Biochemist: The target is a VRR-NUC domain-containing protein from Novosphingopyxis sp. YJ-S2-01, with this sequence: MPREAPKGASEVEIQASCKKRVEASFDAIMVAVPNGGKRSRWAAAQAKREGMRKGFPDTVIIGGLRNRGKVAFVEFKASSSLSTEQRDLLTTLHEAGHQCGVFRSQDTLADKLVDWGWL

The starting nanobody, numbered straight along the chain, is: QVQLQESGGGLVQAGGSLRLSCAASGNTDIIARLGWYRQAPGKERELVASITRRGITNYADSVKGRFTISRDNAKNTVYLQMNSLKPEDTAVYYCAARVGDWDRPGGGEPEIQYYWGQGTQVTVSS

Predicted complex (target, then binder):
Amino acid sequence: MPREAPKGASEVEIQASCKKRVEASFDAIMVAVPNGGKRSRWAAAQAKREGMRKGFPDTVIIGGLRNRGKVAFVEFKASSSLSTEQRDLLTTLHEAGHQCGVFRSQDTLADKLVDWGWL
Amino acid sequence: QVQLQESGGGLVQAGGSLRLSCAASGNTDIIARLGWYRQAPGKERELVASITRRGITNYADSVKGRFTISRDNAKNTVYLQMNSLKPEDTAVYYCAARVGDWDRPGGGEPEIQYYWGQGTQVTVSS
Repeated sequence: MPREAPKGASEVEIQASCKKRVEASFDAIMVAVPNGGKRSRWAAAQAKREGMRKGFPDTVIIGGLRNRGKVAFVEFKASSSLSTEQRDLLTTLHEAGHQCGVFRSQDTLADKLVDWGWL
Repeated sequence: QVQLQESGGGLVQAGGSLRLSCAASGNTDIIARLGWYRQAPGKERELVASITRRGITNYADSVKGRFTISRDNAKNTVYLQMNSLKPEDTAVYYCAARVGDWDRPGGGEPEIQYYWGQGTQVTVSS
């Protein structure tokens, strides 16, 4: 039985380091998708009406002029596995041909961006 | 960790119909596509039809218009309706689950794996 690994704490640190690395090393921005955080029932209903989709990847990396048209959908995980909804959406995006990945460090994300051809 | 159970094969005359079923069990949440492949004696196994959880289909050219794949997500079951059967459709039909493993230790893109059923014989007589 796992003793403790608070969801989100290590993931936030990984996501923050990845944002710094991506924006320093590539012509790109990394944008958080606001699926996290606690909401009242009213605010959650409002967000769903506005188009929030449960399980959508936590971040999107968007290319600048040297990376025209490139987008990558990225999920960050420390020790936990994907939820069913996260897995379904990532798989759907990947099957449609989008660049998608789950990353646990800035180094593996940066290596994959190079492999995908990001400048 | 995925088990597939096929049913519905058999002997049918040319022009006839069969419906194959495949029930998936185990860790079905990781299945990217469910589908059917077939292998005739002396030939390589080939894709017949596949379908995603969201209903996106892919068909071999040789079966388009005659075969229909469908999926019941609640039952984790995929069906292949085979109409206007021809002798060249004779083969062992295998259910397949294409799995994307997103939980790899190194991260990144998914590792792709296939799980296979035992196969069910379809024989189309002239």

Structural biologist: The structures are computed rather than measured, as is every verdict on whether a change helps, harms or preserves binding.

Biochemist: The first step is E109D, in CDR3. What does the binder's Glu109 touch, and what happens when it is shortened?

Structural biologist: It forms a salt bridge with the target's Lys112, and it lies against and hydrogen-bonds to the target's Trp116. Predicted binding is essentially unchanged. Aspartate keeps the salt bridge but loses the tryptophan, so the charge may be the more important part. The parent sequence keeps glutamate.

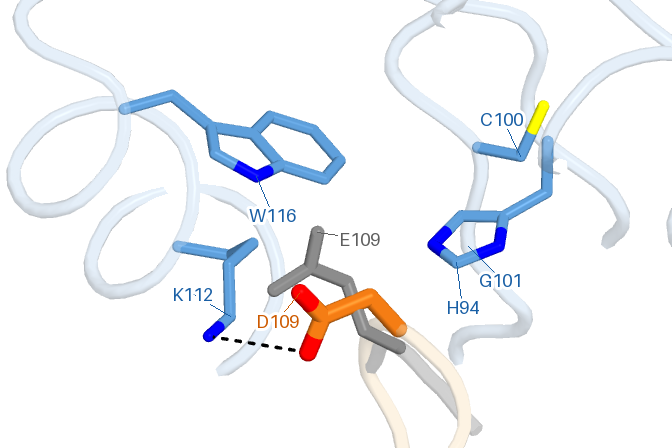
E109D near target Lys112 and Trp116, with the old side chain gray, the new one orange and target residues blue. Here and below, any dashes link polar atoms that lie close in one sampled model; some don't hold up in repeat predictions, and the text doesn't count them.

Biochemist: What about A32L, in CDR1?

Structural biologist: Ala32 rests against the target's Thr91. The mutant ranks about level and is not kept. Leucine meets the same threonine, so its extra bulk finds no new partner. Elsewhere, the binder's Asp103 gains a hydrogen bond to the backbone of target Leu82, without evident benefit.

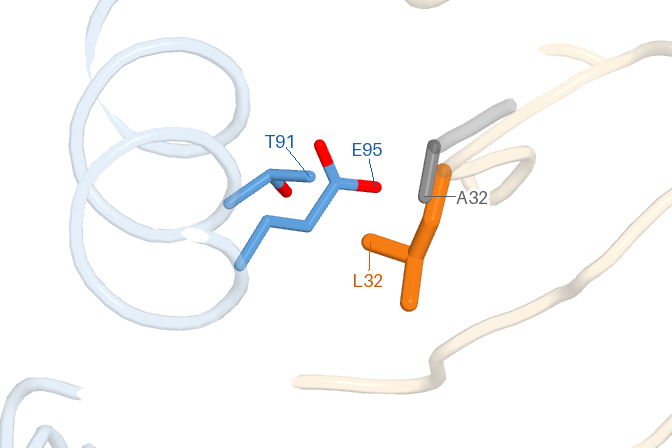
A32L beside target Thr91 and Glu95.

Biochemist: And I30L, in the same loop?

Structural biologist: Ile30 only grazes the target's Arg87. Predicted affinity stays much the same, and isoleucine remains. Leucine sits more fully against that arginine, but this hydrophobic contact seems to be worth little.

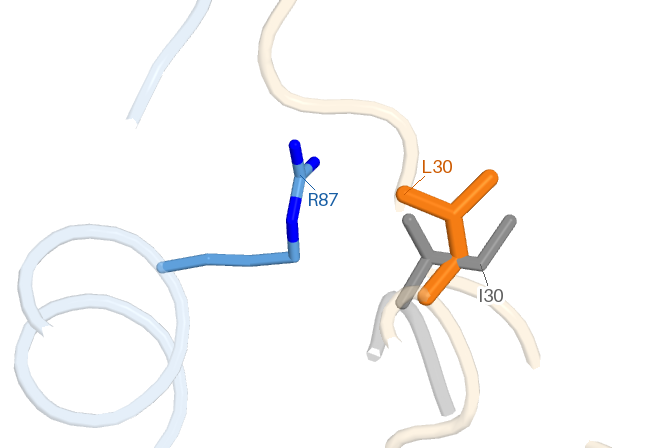
I30L beside target Arg87.

Biochemist: In CDR2, what does R54T do?

Structural biologist: The binder's Arg54 sits near the target's Arg53, positive beside positive. The prediction shows no real difference, so the parent sequence stands. Threonine removes that pairing and hydrogen-bonds to the target's Asp88, but the binder's own Arg53 loses its salt bridge to that aspartate. The gains and the loss may cancel.

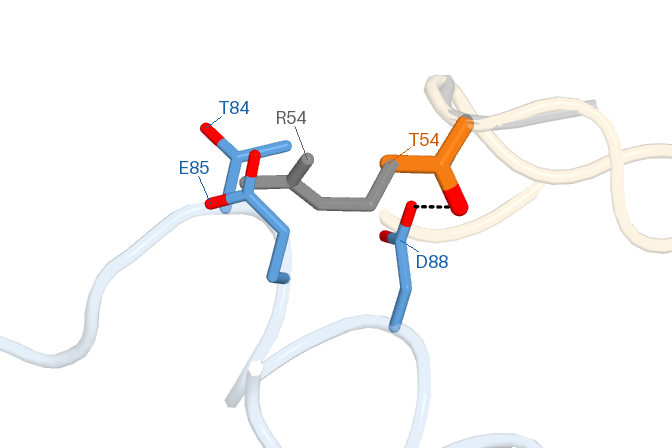
R54T near target Thr84, Glu85 and Asp88, with the old binder laid onto the new pose.

Biochemist: Back in CDR3, how does G107W fare?

Structural biologist: Gly107 brushes the target's Val102 and Arg104. Tryptophan ranks worse and is dropped. The complex cannot be placed reliably, so there are no new contacts to interpret. The large ring may not fit, or the loop may miss glycine's flexibility.

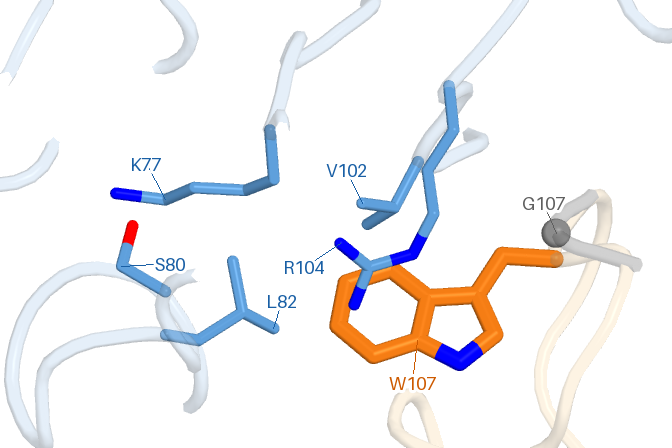
G107W with target Leu82, Val102 and Arg104 among the surrounding residues.

Biochemist: And G107D, at the same position?

Structural biologist: Starting from that same lightly touching glycine, predicted binding is improved. Asp107 forms a salt bridge with the target's Arg104, hydrogen-bonds to its backbone and to target Thr108, and lies against target Phe103. So glycine is not essential here, and a short carboxylate appears well matched to the positive charge and hydrogen-bond donors nearby. G107D joins the parent sequence.

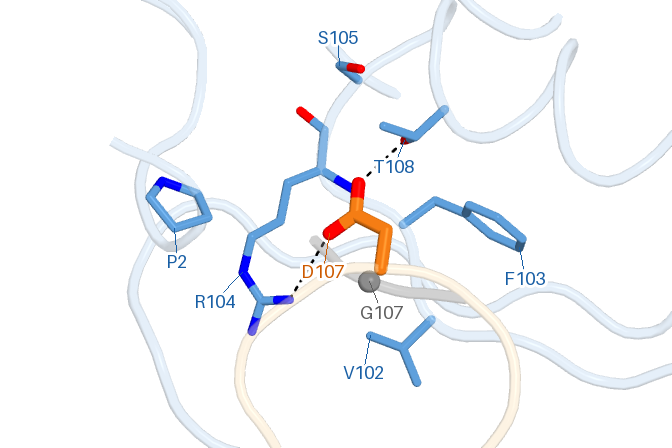
G107D near target Phe103, Arg104, Ser105 and Thr108.

Biochemist: Next is G100V, also in CDR3. Does that glycine touch anything?

Structural biologist: It has no lasting contact with the target. Valine comes out ahead in the prediction and is carried forward with Asp107. It settles against Thr91 and Glu95 on a target helix. A small, branched hydrophobic group probably fills empty space there, and it may also steady the loop.

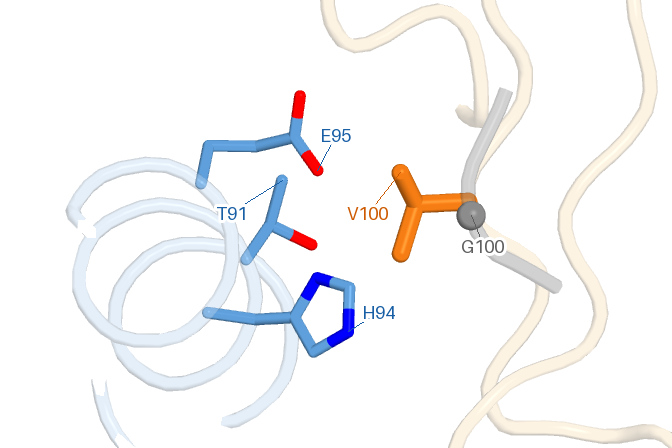
G100V beside target Thr91, His94 and Glu95.

Biochemist: What happens with R98L?

Structural biologist: The binder's Arg98 lies along the target's Glu95 and forms a salt bridge with it. The mutant is inferior by the score, so arginine stays. Leucine hardly reaches the glutamate, and the binder's Val100 loses touch with it too. Arginine's length and charge probably help hold this part of CDR3 against the helix.

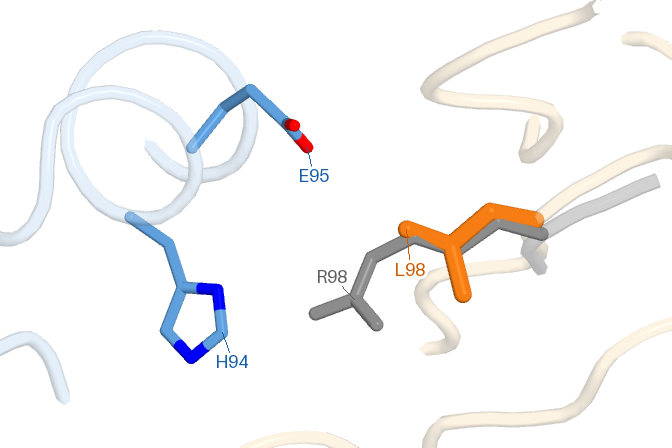
R98L beside target His94 and Glu95.

Biochemist: Returning to CDR1, what about I30P?

Structural biologist: Ile30 has just its glancing contact with the target's Arg87. Predicted binding holds steady, and the mutation is not adopted. Proline makes no persistent target contact. Since neither increasing nor removing the contact matters, this position looks peripheral.

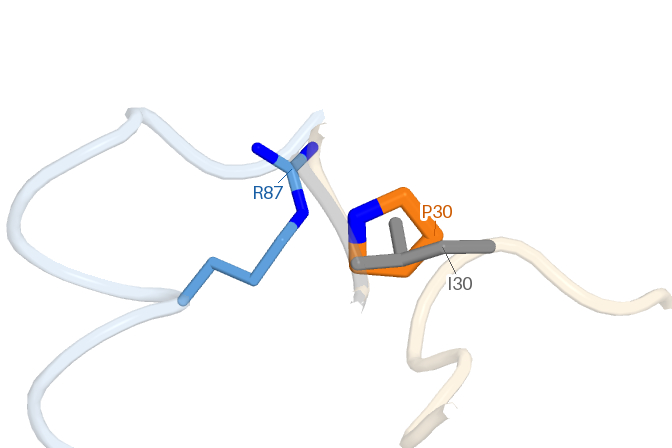
I30P near target Arg87.

Biochemist: How about I112T, late in CDR3?

Structural biologist: The binder's Ile112 skims the target's His94. With threonine, predicted affinity is higher, and I112T enters the parent sequence. Thr112 only lightly touches target His94 and Glu95, so the contacts do not explain the gain. A smaller, more polar group may suit this polar edge.

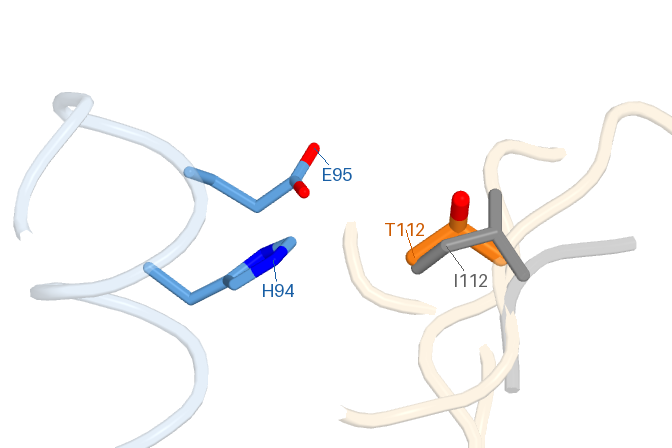
I112T near target His94 and Glu95.

Biochemist: What does E109L do?

Structural biologist: Glu109 still pairs with the target's Lys112 and hydrogen-bonds to its Trp116. Leucine comes out behind in the prediction and is discarded. It lies against both residues but can form neither polar bond. The binder's Asp107 also gains a salt bridge to that lysine, while losing its close fit with target Phe103 and Arg104. Since aspartate was tolerated at 109, negative charge is probably what matters, perhaps partly by keeping the loop in place.

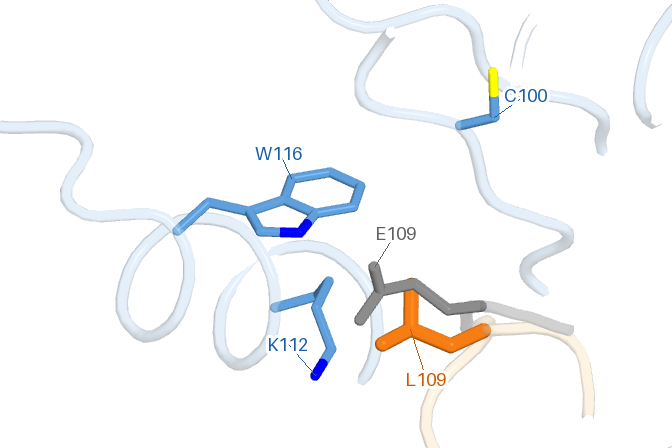
E109L near target Cys100, Lys112 and Trp116.

Biochemist: And R54N, back in CDR2?

Structural biologist: The binder's Arg54 still faces the like charge of the target's Arg53. The two versions rank about equally, and arginine stays. Asparagine makes no regular contact with the target. Taken with the threonine result, this suggests that the charge pairing costs little.

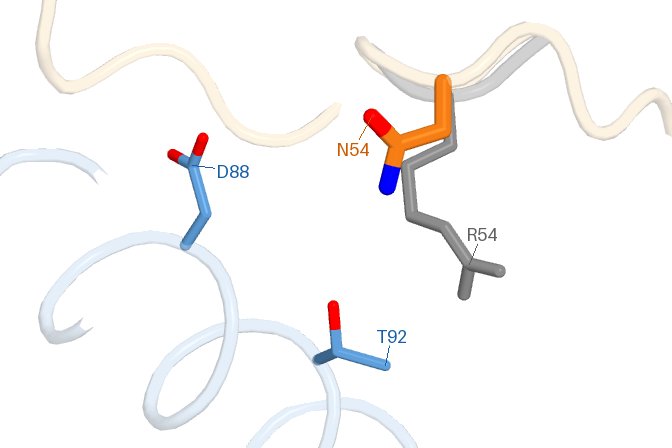
R54N near target Asp88 and Thr92.

Biochemist: What comes of I30S?

Structural biologist: In the current parent sequence, Ile30 has no consistent target contact. Predicted affinity is effectively unchanged, so serine is not taken up. It makes no contact either, which fits a position indifferent to these differences in size and polarity.

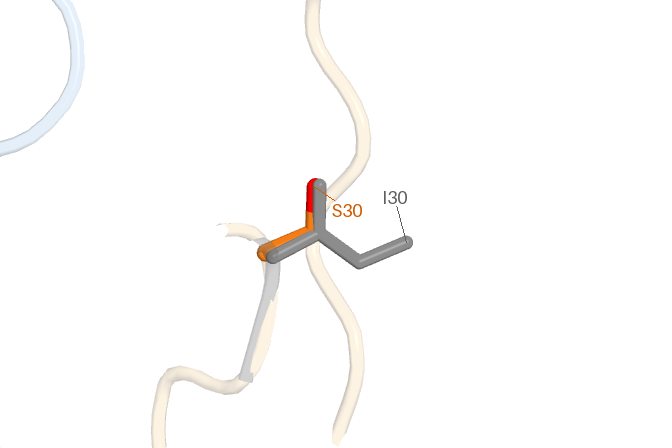
I30S, with no target residue close enough to be drawn.

Biochemist: And E111L, in CDR3?

Structural biologist: Glu111 does not engage the target in any sustained way. The mutant is about even by the score and is set aside. Leucine stays clear as well, so the binder's charge at this position seems unimportant, unlike that at 109.

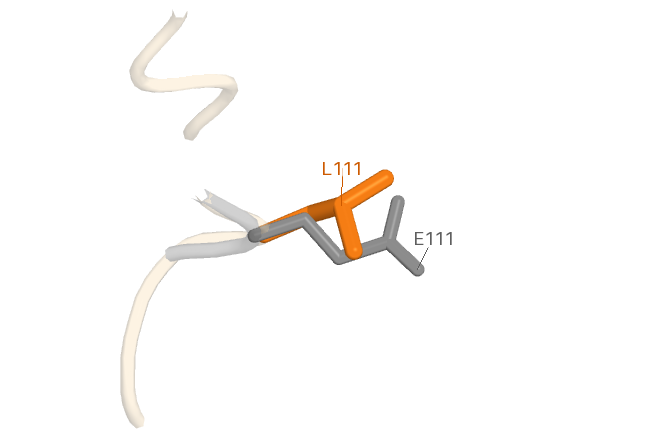
E111L, with no target residue within drawing range.

Biochemist: What about its neighbor, with P110L?

Structural biologist: The binder's Pro110 sits against the target's His94. Predicted binding is greatly reduced, and proline stays. Leucine still meets the histidine, and some contacts appear elsewhere, but the binder's Glu109 loses target Trp116 and its Val100 loses target Glu95. Proline's ring restricts the backbone, so it probably sets a loop shape on which these other contacts depend.

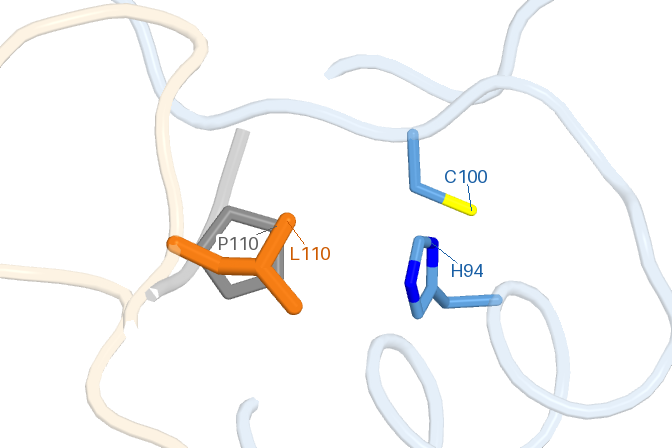
P110L beside target His94 and Cys100.

Biochemist: What happens with V100D?

Structural biologist: Val100 nestles against the target's Thr91 and Glu95. Aspartate ranks far worse and is rejected. It hydrogen-bonds to the threonine but no longer contacts the glutamate, and added contacts from the binder's Ala32, Arg33 and Trp102 do not make up for it. The likely costs are repulsion from Glu95 and the partial burial of a charge where a nonpolar group fits.

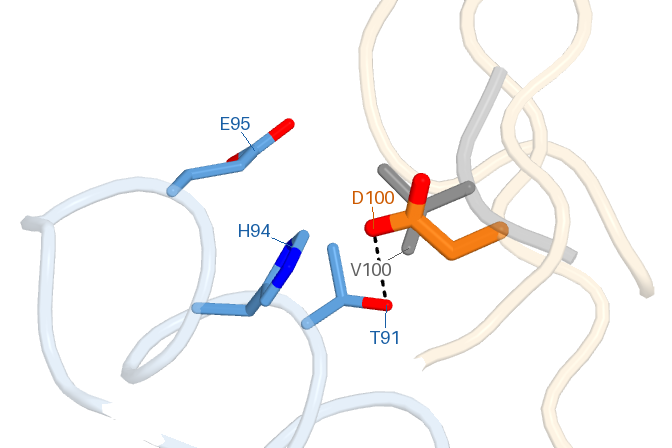
V100D beside target Thr91, His94 and Glu95.

Biochemist: How does G108A fare?

Structural biologist: The binder's Gly108 forms a backbone-to-backbone hydrogen bond with Val102, on a target strand. Predicted affinity is lower, so glycine is retained. Alanine keeps that bond and touches target Phe103. However, the binder's Asp107 loses its close fit with target Phe103 and Arg104, along with its hydrogen bond to the arginine's backbone. Even a methyl group appears to dislodge the neighboring aspartate.

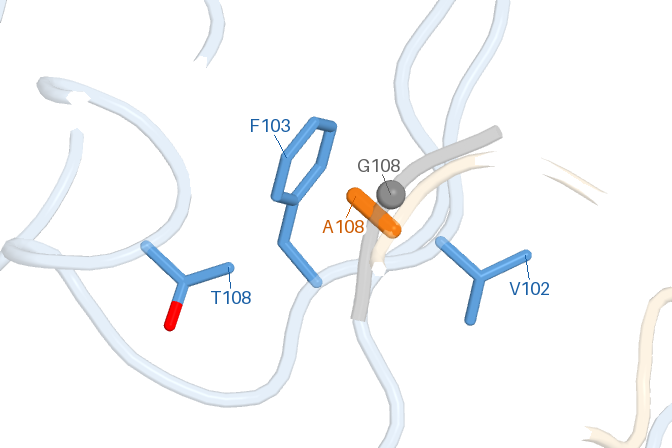
G108A beside target Val102, Phe103 and Thr108.

Biochemist: And G108N?

Structural biologist: It replaces the same glycine, bonded to the backbone of target Val102. This mutant comes out far behind in the prediction and is not kept. As with alanine, the backbone bond survives, the side chain meets target Phe103, and Asp107 loses the same contacts. The contacts alone do not explain the larger penalty, but a bigger side chain plausibly crowds the site more.

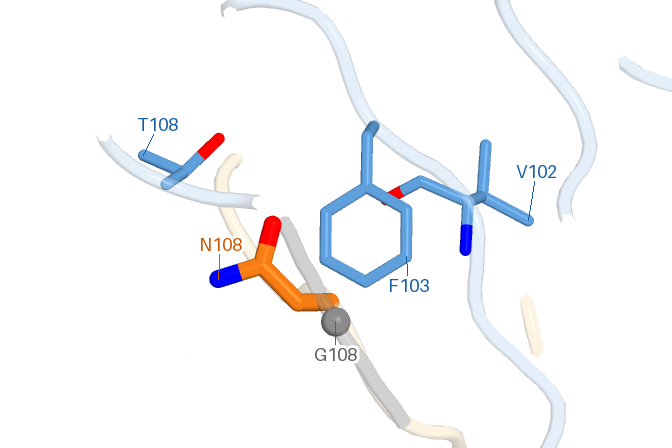
G108N beside target Val102, Phe103 and Thr108.

Biochemist: Which design is best overall?

Structural biologist: The one combining G100V, G107D and I112T. It ranks far better than the start in predicted binding, though its modelled interface is only moderately confident. Its sequence is: QVQLQESGGGLVQAGGSLRLSCAASGNTDIIARLGWYRQAPGKERELVASITRRGITNYADSVKGRFTISRDNAKNTVYLQMNSLKPEDTAVYYCAARVVDWDRPGDGEPETQYYWGQGTQVTVSS

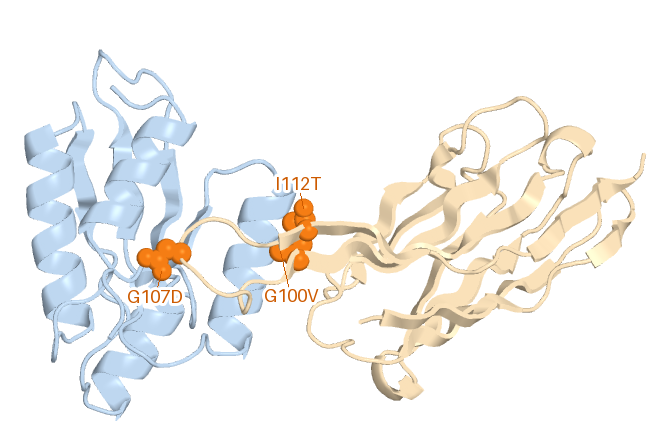
The final complex, with the target pale blue, the binder pale orange and the side chains that differ from the start as orange spheres.

Biochemist: So what does this target want from a binder?

Structural biologist: The predictions favor a CDR3 that spans the helix carrying target Thr91, His94 and Glu95 and the strand carrying Val102 and Phe103. The binder's Trp102 lies between them, against target residues including Leu82, Leu90 and Val102, while its Asp103 pairs with target Arg87. Neither was mutated, so their importance is inferred from contacts alone.

On the helix side, the predictions favor arginine at binder position 98 to pair with target Glu95, which the binder's Arg33 also reaches. They favor a small hydrophobic valine at 100, and threonine over isoleucine at 112. On the other side, they favor aspartate at 107 for target Arg104 and Thr108, and an acidic residue at 109 for target Lys112. Gly108 and Pro110 appear to keep the loop seated, while the mutations tried at 30, 32, 54 and 111 make little difference.

The changes to avoid in the binder, by these predictions, are a negative charge at 100, a bulky ring at 107, a side chain at 108, loss of the proline at 110, and leucine in place of the charged residues at 98 and 109.